# Side-chain substitutions in a minibinder against the MT1950 Macro domain

Target, the Macro domain of the uncharacterized Mycobacterium tuberculosis protein MT1950: WWRRSNTTRGASPRPPSTCRGDNVSMIELEVHQADVTKLELDAITNAANTRLRHAGGVAAAIARAGGPELQRESTEKAPIGLGEAVETTAGDMPARYVIHAATMELGGPTSGEIITAATAATLRKADELGCRSLALVAFGTGVGGFPLDDAARLMVGAVRRHRPGSLQRVVFAVHG

Starting minibinder, 78 residues: EFQFTIENVDLNDSFMVMFAIAQAILERFRELGLDDEITVYVRDGKYYVLVGEDLFRAIYNPETGIWTVIPEEEAENQ

Predicted structure:
Amino acid sequence: WWRRSNTTRGASPRPPSTCRGDNVSMIELEVHQADVTKLELDAITNAANTRLRHAGGVAAAIARAGGPELQRESTEKAPIGLGEAVETTAGDMPARYVIHAATMELGGPTSGEIITAATAATLRKADELGCRSLALVAFGTGVGGFPLDDAARLMVGAVRRHRPGSLQRVVFAVHG
Amino acid sequence: EFQFTIENVDLNDSFMVMFAIAQAILERFRELGLDDEITVYVRDGKYYVLVGEDLFRAIYNPETGIWTVIPEEEAENQ
């Protein structure tokens, strides 16, 4: 069933939509299941802690894929406050930047308020950097245990309320 | 062709519909042992699913409550 493709040809496809500004938010939203470290977007997000110690979950994957320069830059910018976001280079990954959003203290819990603030800060940082595209990872759902559906609703709410700058496209990256 | 239902989602919330479509497909992929990348997006009120290089439509039947994923070419032939 799935590989029934006798009528389809390969293209290197992003979704074909490029239209903007047709509702309250000018930002197009998509849902991807993909390894975020492989995405060719201007920025990807890291679900970080306030110390930018990337030891578990998606944070560990990003640190491994980005290499030691990403960790050195993170260390130079640590600590950051809950709900704040800072960028590093993406190191060896194809994205231009990683935006590290602090959704918890090291090993501490998170909340809907923190997730919302961290998402808003990430979007502002992406515009500041001139990004046209951004991948969001689900904040708080790994170590923090925050329910995925609730995190997704909060984060997309922040995207819809965001005053658009350079951002045109936000990908919500889900882990398979 | 792949069919599924979605529970507890406001059909007017296109993001949560896309999210639910993605989850249904990923659950099916787990059952089949597939790890292909997927993208779900909306264009002109229509839900699309991109799997690698292959494009599909996710179509809702309001009479049955069932979503069906079919190749985009088949959806255009309706």
């Amino acid at each position: 069933w799935w590989r029934r493709s006798n009528t389809t040809r390969g293209a290197s496809p992003r979704p074909p939509s490029t239209c903007r500004g047709d509702n309250v938010s000018m930002i197009e939203l998509e849902v991807h299941q993909a390894d975020v470290t492989k995405l060719e977007l201007d920025a990807i997000t890291n679900a970080a802690n306030t110390r930018l110690r990337h030891a578990g979950g998606v944070a560990a994957a990003i640190a491994r894929a980005g290499g030691p320069e990403l960790q050195r830059e993170s260390t130079e910018k640590a600590p950051i406050g809950l709900g704040e976001a800072v960028e590093t280079t993406a190191g060896d990954m194809p994205a231009r930047y990683v935006i590290h959003a602090a959704t918890m203290e090291l090993g501490g819990p998170t909340s809907g308020e923190i997730i919302t603030a961290a998402t808003a800060a990430t979007l502002r940082k992406a515009d500041e950097l001139g990004c046209r595209s951004l991948a969001l990872v689900a904040f708080g759902t790994g170590v923090g245990g925050f329910p995925l559906d609730d995190a997704a609703r909060l984060m997309v709410g922040a995207v819809r309320r965001h005053r658009p700058g350079s951002l045109q496209r936000v990908v919500f990256a889900v882990h398979g | 062709e792949f069919q599924f239902t979605i529970e507890n989602v406001d059909l007017n919330d296109s993001f949560m519909v896309m999210f639910a479509i993605a989850q249904a497909i990923l659950e099916r992929f787990r059952e089949l042992g597939l790890d292909d990348e997927i993208t779900v997006y909306v264009r002109d009120g229509k839900y699309y699913v991109l799997v690698g290089e292959d494009l599909f439509r996710a179509i809702y039947n309001p009479e049955t409550g069932i979503w069906t994923v079919i190749p985009e070419e088949e959806a255009e032939n309706q």

The site had three parts. The binder's second strand paired with a target strand through backbone hydrogen bonds at Val31 and Gln33. Its helix lay against a largely hydrophobic target surface that included Leu29, Val31, Ala152, Val156 and Phe172. Several other binder side chains gathered around the target's N-terminal Trp1 and Trp2.

All structures and binding changes here came from a computational model rather than from measurement. Each mutant was built on, and compared with, the best design so far, called the incumbent.

## 1. D13S and M18V

Introducing D13S and M18V gave a decline in predicted binding. The binder's loop residue Asp13 had formed a salt bridge with target Arg160, which neutral serine could not replace. On the helix, the shorter Val18 contacted target Val31, whereas methionine had reached Leu29. Either change could have been the cost, and the starting design remained the incumbent.

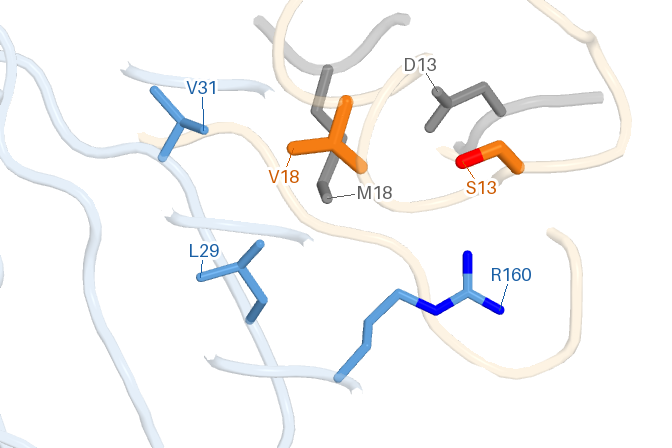
M18V and D13S, with old side chains in gray, new ones in orange and target Leu29, Val31 and Arg160 in blue. Each close-up shows one of several predicted models, with close polar atoms joined by dashes; the text goes by what most predictions agree on, which may be fewer bonds.

## 2. A22V and T39A

The modelled grip of the A22V, T39A mutant tightened greatly. Helix position 22 still faced target Val31, now with a larger hydrophobic group that may have filled the space better. On the pairing strand, Ala39 rested against target His32, giving up threonine's hydrogen bond to that residue and its contact with Glu30.

Binder Met18 and Phe19 also picked up target Val31, suggesting a snugger helix. Neither substitution was tested alone, and both were carried forward.

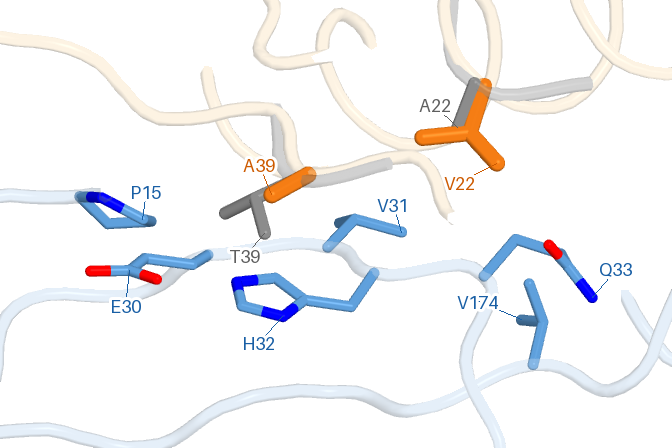
T39A and A22V beside target Glu30, Val31, His32 and Gln33.

## 3. E1V and I38F

With E1V and I38F, the complex was predicted to be more stable. The binder's first residue mostly let go of target Trp1, while Phe38 kept isoleucine's backbone hydrogen bond and packing with target Gln33.

Next door, binder Glu37 gained contact with target Gln33 and a hydrogen bond to the Asp35 backbone, although binder Phe19 lost target Val31 and Val174. The aromatic ring may have helped settle that end of the strand, but its contribution was not isolated. This mutant became the incumbent.

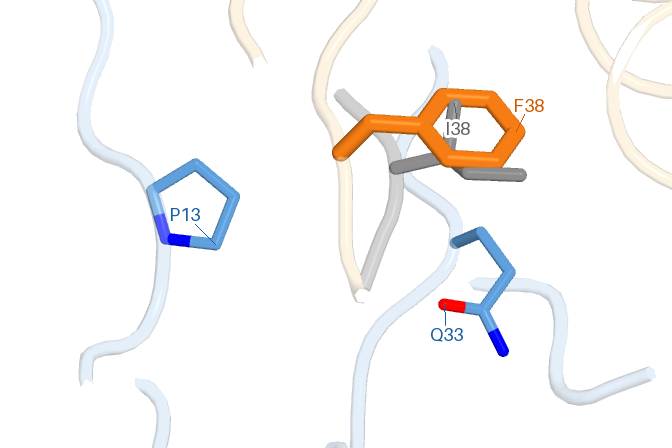
I38F with target Pro13 and Gln33.

## 4. V1G and F19L

Next came V1G and F19L, which raised the computed affinity. Glycine left binder position 1 without a lasting contact. In the helix, Phe19 had leaned on target Leu148, Asp149 and Ala152, whereas Leu19 only grazed Val31, Asp149, Ala152, Phe172 and Val174.

Lighter contact does not obviously explain a gain. Perhaps the smaller side chain let the helix sit more comfortably, since binder Met16 now reached target Asp149. Both substitutions were kept.

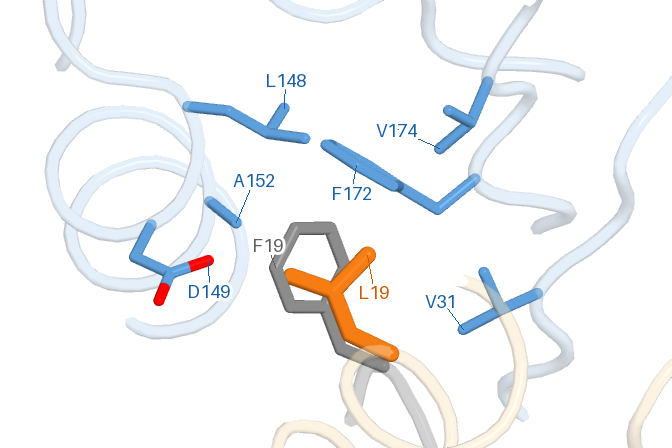
F19L among target Val31, Leu148, Asp149, Ala152, Phe172 and Val174.

## 5. F56M and P71D

The F56M, P71D mutant showed essentially no change in predicted affinity. In the binder's fourth strand, methionine covered target Trp1 and Trp2 as phenylalanine had, suggesting that a ring was not essential there. Binder position 71 made no persistent contact in either form. The incumbent stayed.

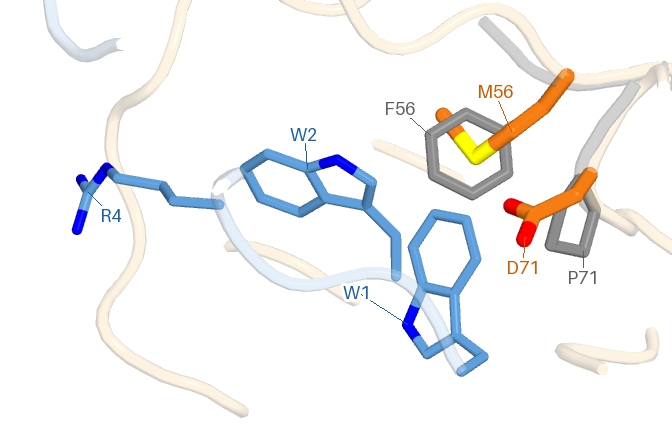
F56M and P71D, shown with target Trp1, Trp2 and Arg4.

## 6. L19I and D36L

Putting in L19I and D36L weakened predicted binding. Binder Ile19 pressed on target Val31 and Phe172, which leucine had only brushed. In the binder's loop, position 36 traded its contact with target Trp2 for a glancing one with Gln33.

Beta-branched isoleucine generally suits a helix less well than leucine, so closer contact need not have meant a better fit. The loop change could also have contributed, and neither was kept.

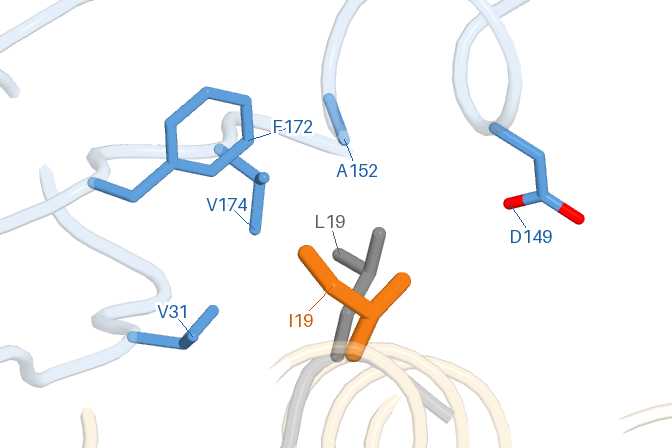
L19I facing target Val31, Ala152 and Phe172.

## 7. F15Y and R28L

The predicted hold of the F15Y, R28L mutant loosened sharply. Binder Phe15 had nestled among target Val31, Ala152, Val156 and Phe172. Tyrosine kept only Val156 of these and met Leu29 and Arg160 instead, plausibly because its hydroxyl was poorly suited to a nonpolar pocket.

Further along the helix, Leu28 lay more firmly against target Trp1 than arginine had. The pair was discarded.

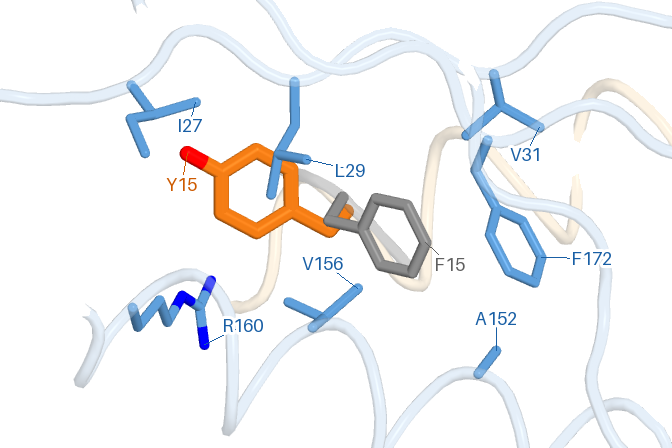
F15Y with target Leu29, Val31, Ala152, Val156, Arg160 and Phe172.

## 8. L19I and D36V

Once the binder acquired L19I and D36V, the modelled complex was less stable. Ile19 again met target Val31 and Phe172, while Val36 left target Trp2 and scarcely reached Gln33. This time the binder also shifted position, and its Phe2 and Phe29 lost target Trp1.

A second decline cast suspicion on isoleucine, though both mutants had also removed binder Asp36. The incumbent was unchanged.

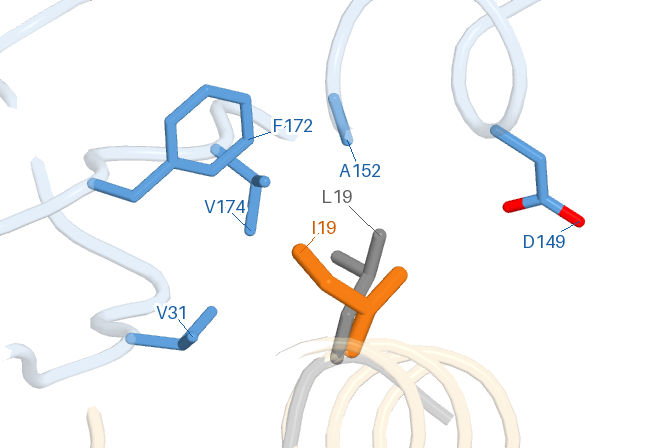
L19I near target Val31, Phe172 and Val174.

## 9. F15W and R43N

F15W with R43N produced a large loss in computed affinity. Binder Trp15 retained target Val156 and Phe172 but exchanged Val31 and Ala152 for Leu29 and Val170, as though the indole were too bulky to sit where phenylalanine had.

On the pairing strand, Asn43 lost arginine's salt bridge to target Glu28 and its hydrogen bond to the Pro16 backbone, merely skimming Cys19. Both were plausible liabilities, and neither was retained.

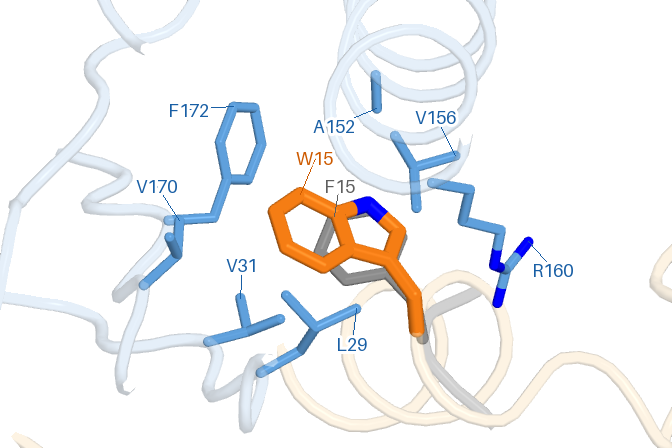
F15W among target Leu29, Val31, Ala152, Val156, Val170 and Phe172.

## 10. D36L and D54E

Introducing D36L and D54E brought no real shift in predicted binding. Both binder positions stayed against target Trp2, and glutamate preserved the charge at 54. Tolerance of D36L here pointed further toward L19I as the problem in mutant 6, with the caveat that Leu36 had lost Trp2 in that model. The incumbent held.

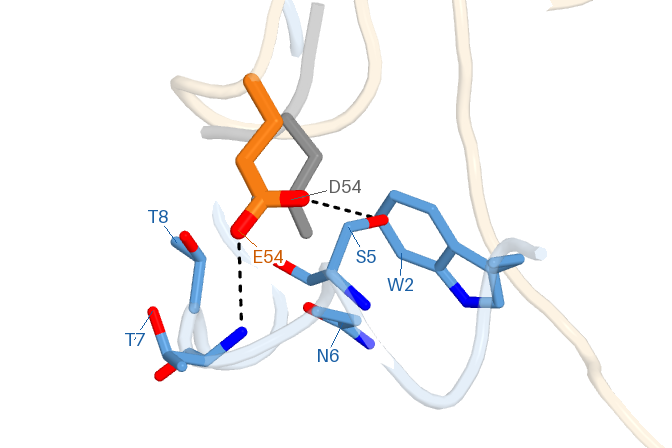
D54E beside target Trp2, Ser5 and Thr7.

## 11. M16K and F38S

The computed grip of the M16K, F38S mutant loosened. Binder Met16 had lain across target Asp149 and Arg153, but lysine found no stable partner, possibly because it shared the arginine's charge. Binder Ser38 preserved the backbone hydrogen bond to target Gln33 but lost the packing against it. Each substitution removed nonpolar contact, so the blame could not be assigned, and both were dropped.

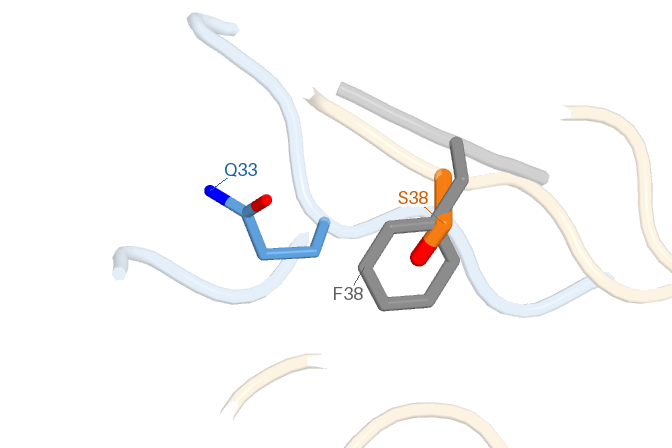
F38S next to target Gln33.

## 12. F15W and L26K

With F15W and L26K, the complex was expected to be less stable. Binder Trp15 again abandoned target Val31 and Ala152, while Lys26 on the helix maintained leucine's contact with target Gln33. Because binder Arg43 was present this time, the decline strengthened the case against tryptophan. The incumbent remained.

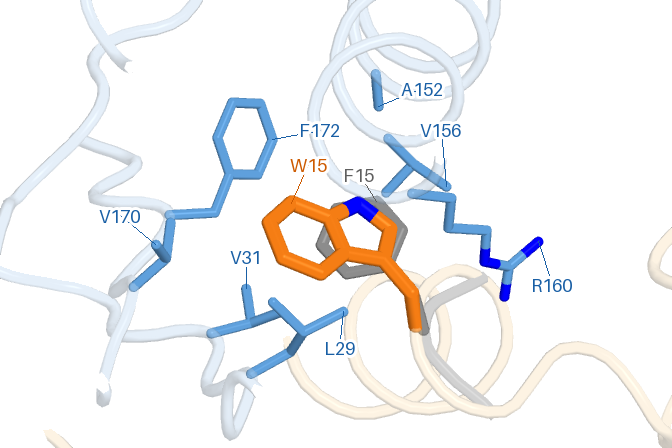
F15W with target Val31, Ala152, Val156 and Phe172.

## 13. L26R and D54T

L26R and D54T neither raised nor lowered the predicted affinity appreciably. Binder Arg26 still lay against target Gln33, perhaps using its aliphatic stem as a stand-in for leucine. Binder Thr54 lost touch with target Trp2, suggesting that this contact mattered little. Neither substitution was adopted.

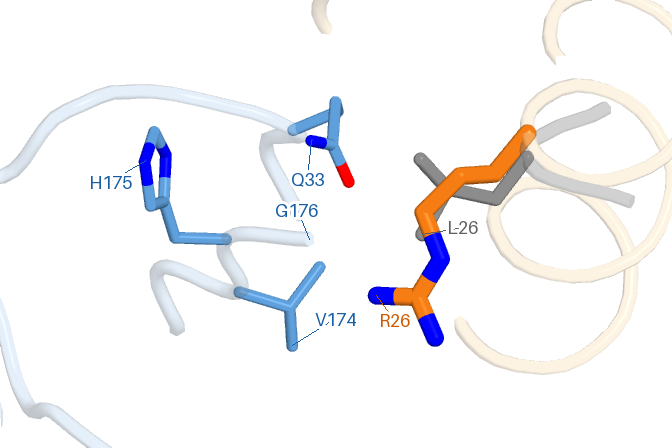
L26R near target Gln33, Val174, His175 and Gly176.

## 14. F2W and F15W

The F2W, F15W mutant suffered a large loss in modelled affinity. The new tryptophan in the binder's first strand kept phenylalanine's contact with target Trp1. Binder Trp15 touched target Leu29, Val156 and Val170, now losing Phe172 along with Val31 and Ala152. Poor fit at position 15 was again the likeliest explanation, and the mutant was set aside.

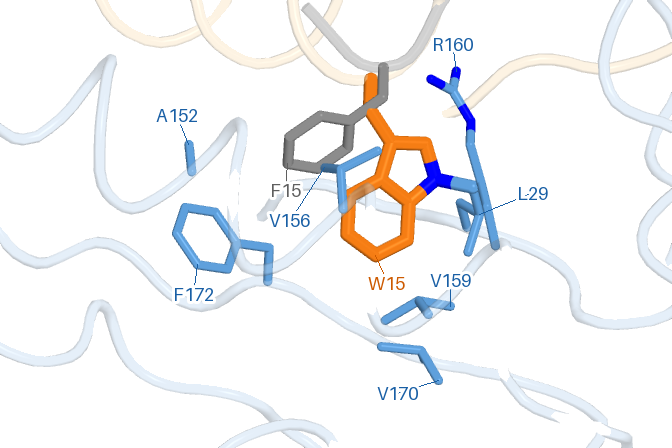
F15W alongside target Leu29, Val156, Val170 and Phe172.

## 15. Q23R and L26I

Adding Q23R and L26I left predicted binding about where it was. Binder Gln23 had hardly reached target Leu148 and Asp149, whereas arginine packed against the first and formed a salt bridge with the second. Binder Ile26 stayed on target Gln33. The new contacts brought no evident benefit, perhaps because desolvating the charges offset their attraction, and the incumbent stood.

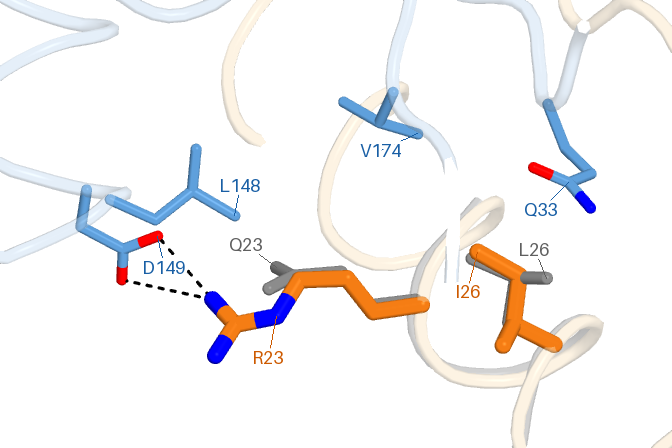
L26I and Q23R with target Gln33, Leu148 and Asp149.

## The best design and what the target wants

The best design was mutant 4, which carried E1G, F19L, A22V, I38F and T39A and was predicted to bind far better than the start.

Final sequence: GFQFTIENVDLNDSFMVMLAIVQAILERFRELGLDDEFAVYVRDGKYYVLVGEDLFRAIYNPETGIWTVIPEEEAENQ

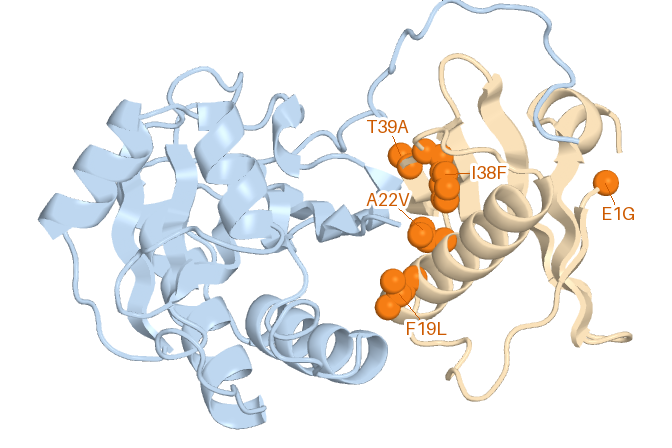
The whole final complex, with the target in pale blue, the binder in pale orange and side chains that differ from the start as orange spheres.

On the binder's helix, the predictions favored phenylalanine at position 15, seated among target Val31, Ala152, Val156 and Phe172. Every mutant with tyrosine or tryptophan there fared worse, usually by a wide margin. They also favored moderately sized hydrophobic neighbors: methionine at 16 and 18, valine at 22, and leucine rather than phenylalanine or isoleucine at 19.

On the pairing strand, the favored arrangement kept backbone hydrogen bonds from binder positions 38 and 40 to target Gln33 and Val31, with a large hydrophobic side chain at 38 and alanine at 39. Mutants that broke the salt bridge from binder Asp13 to target Arg160, or from binder Arg43 to target Glu28, lost predicted affinity, as did the one combining Lys16 with Ser38. Binder positions 23, 26, 54 and 56 were more forgiving.

Because substitutions always came in pairs, these preferences remain inferences. Taken together, the predictions favored preserving the strand pairing and existing salt bridges while avoiding extra bulk or polarity in the hydrophobic pocket.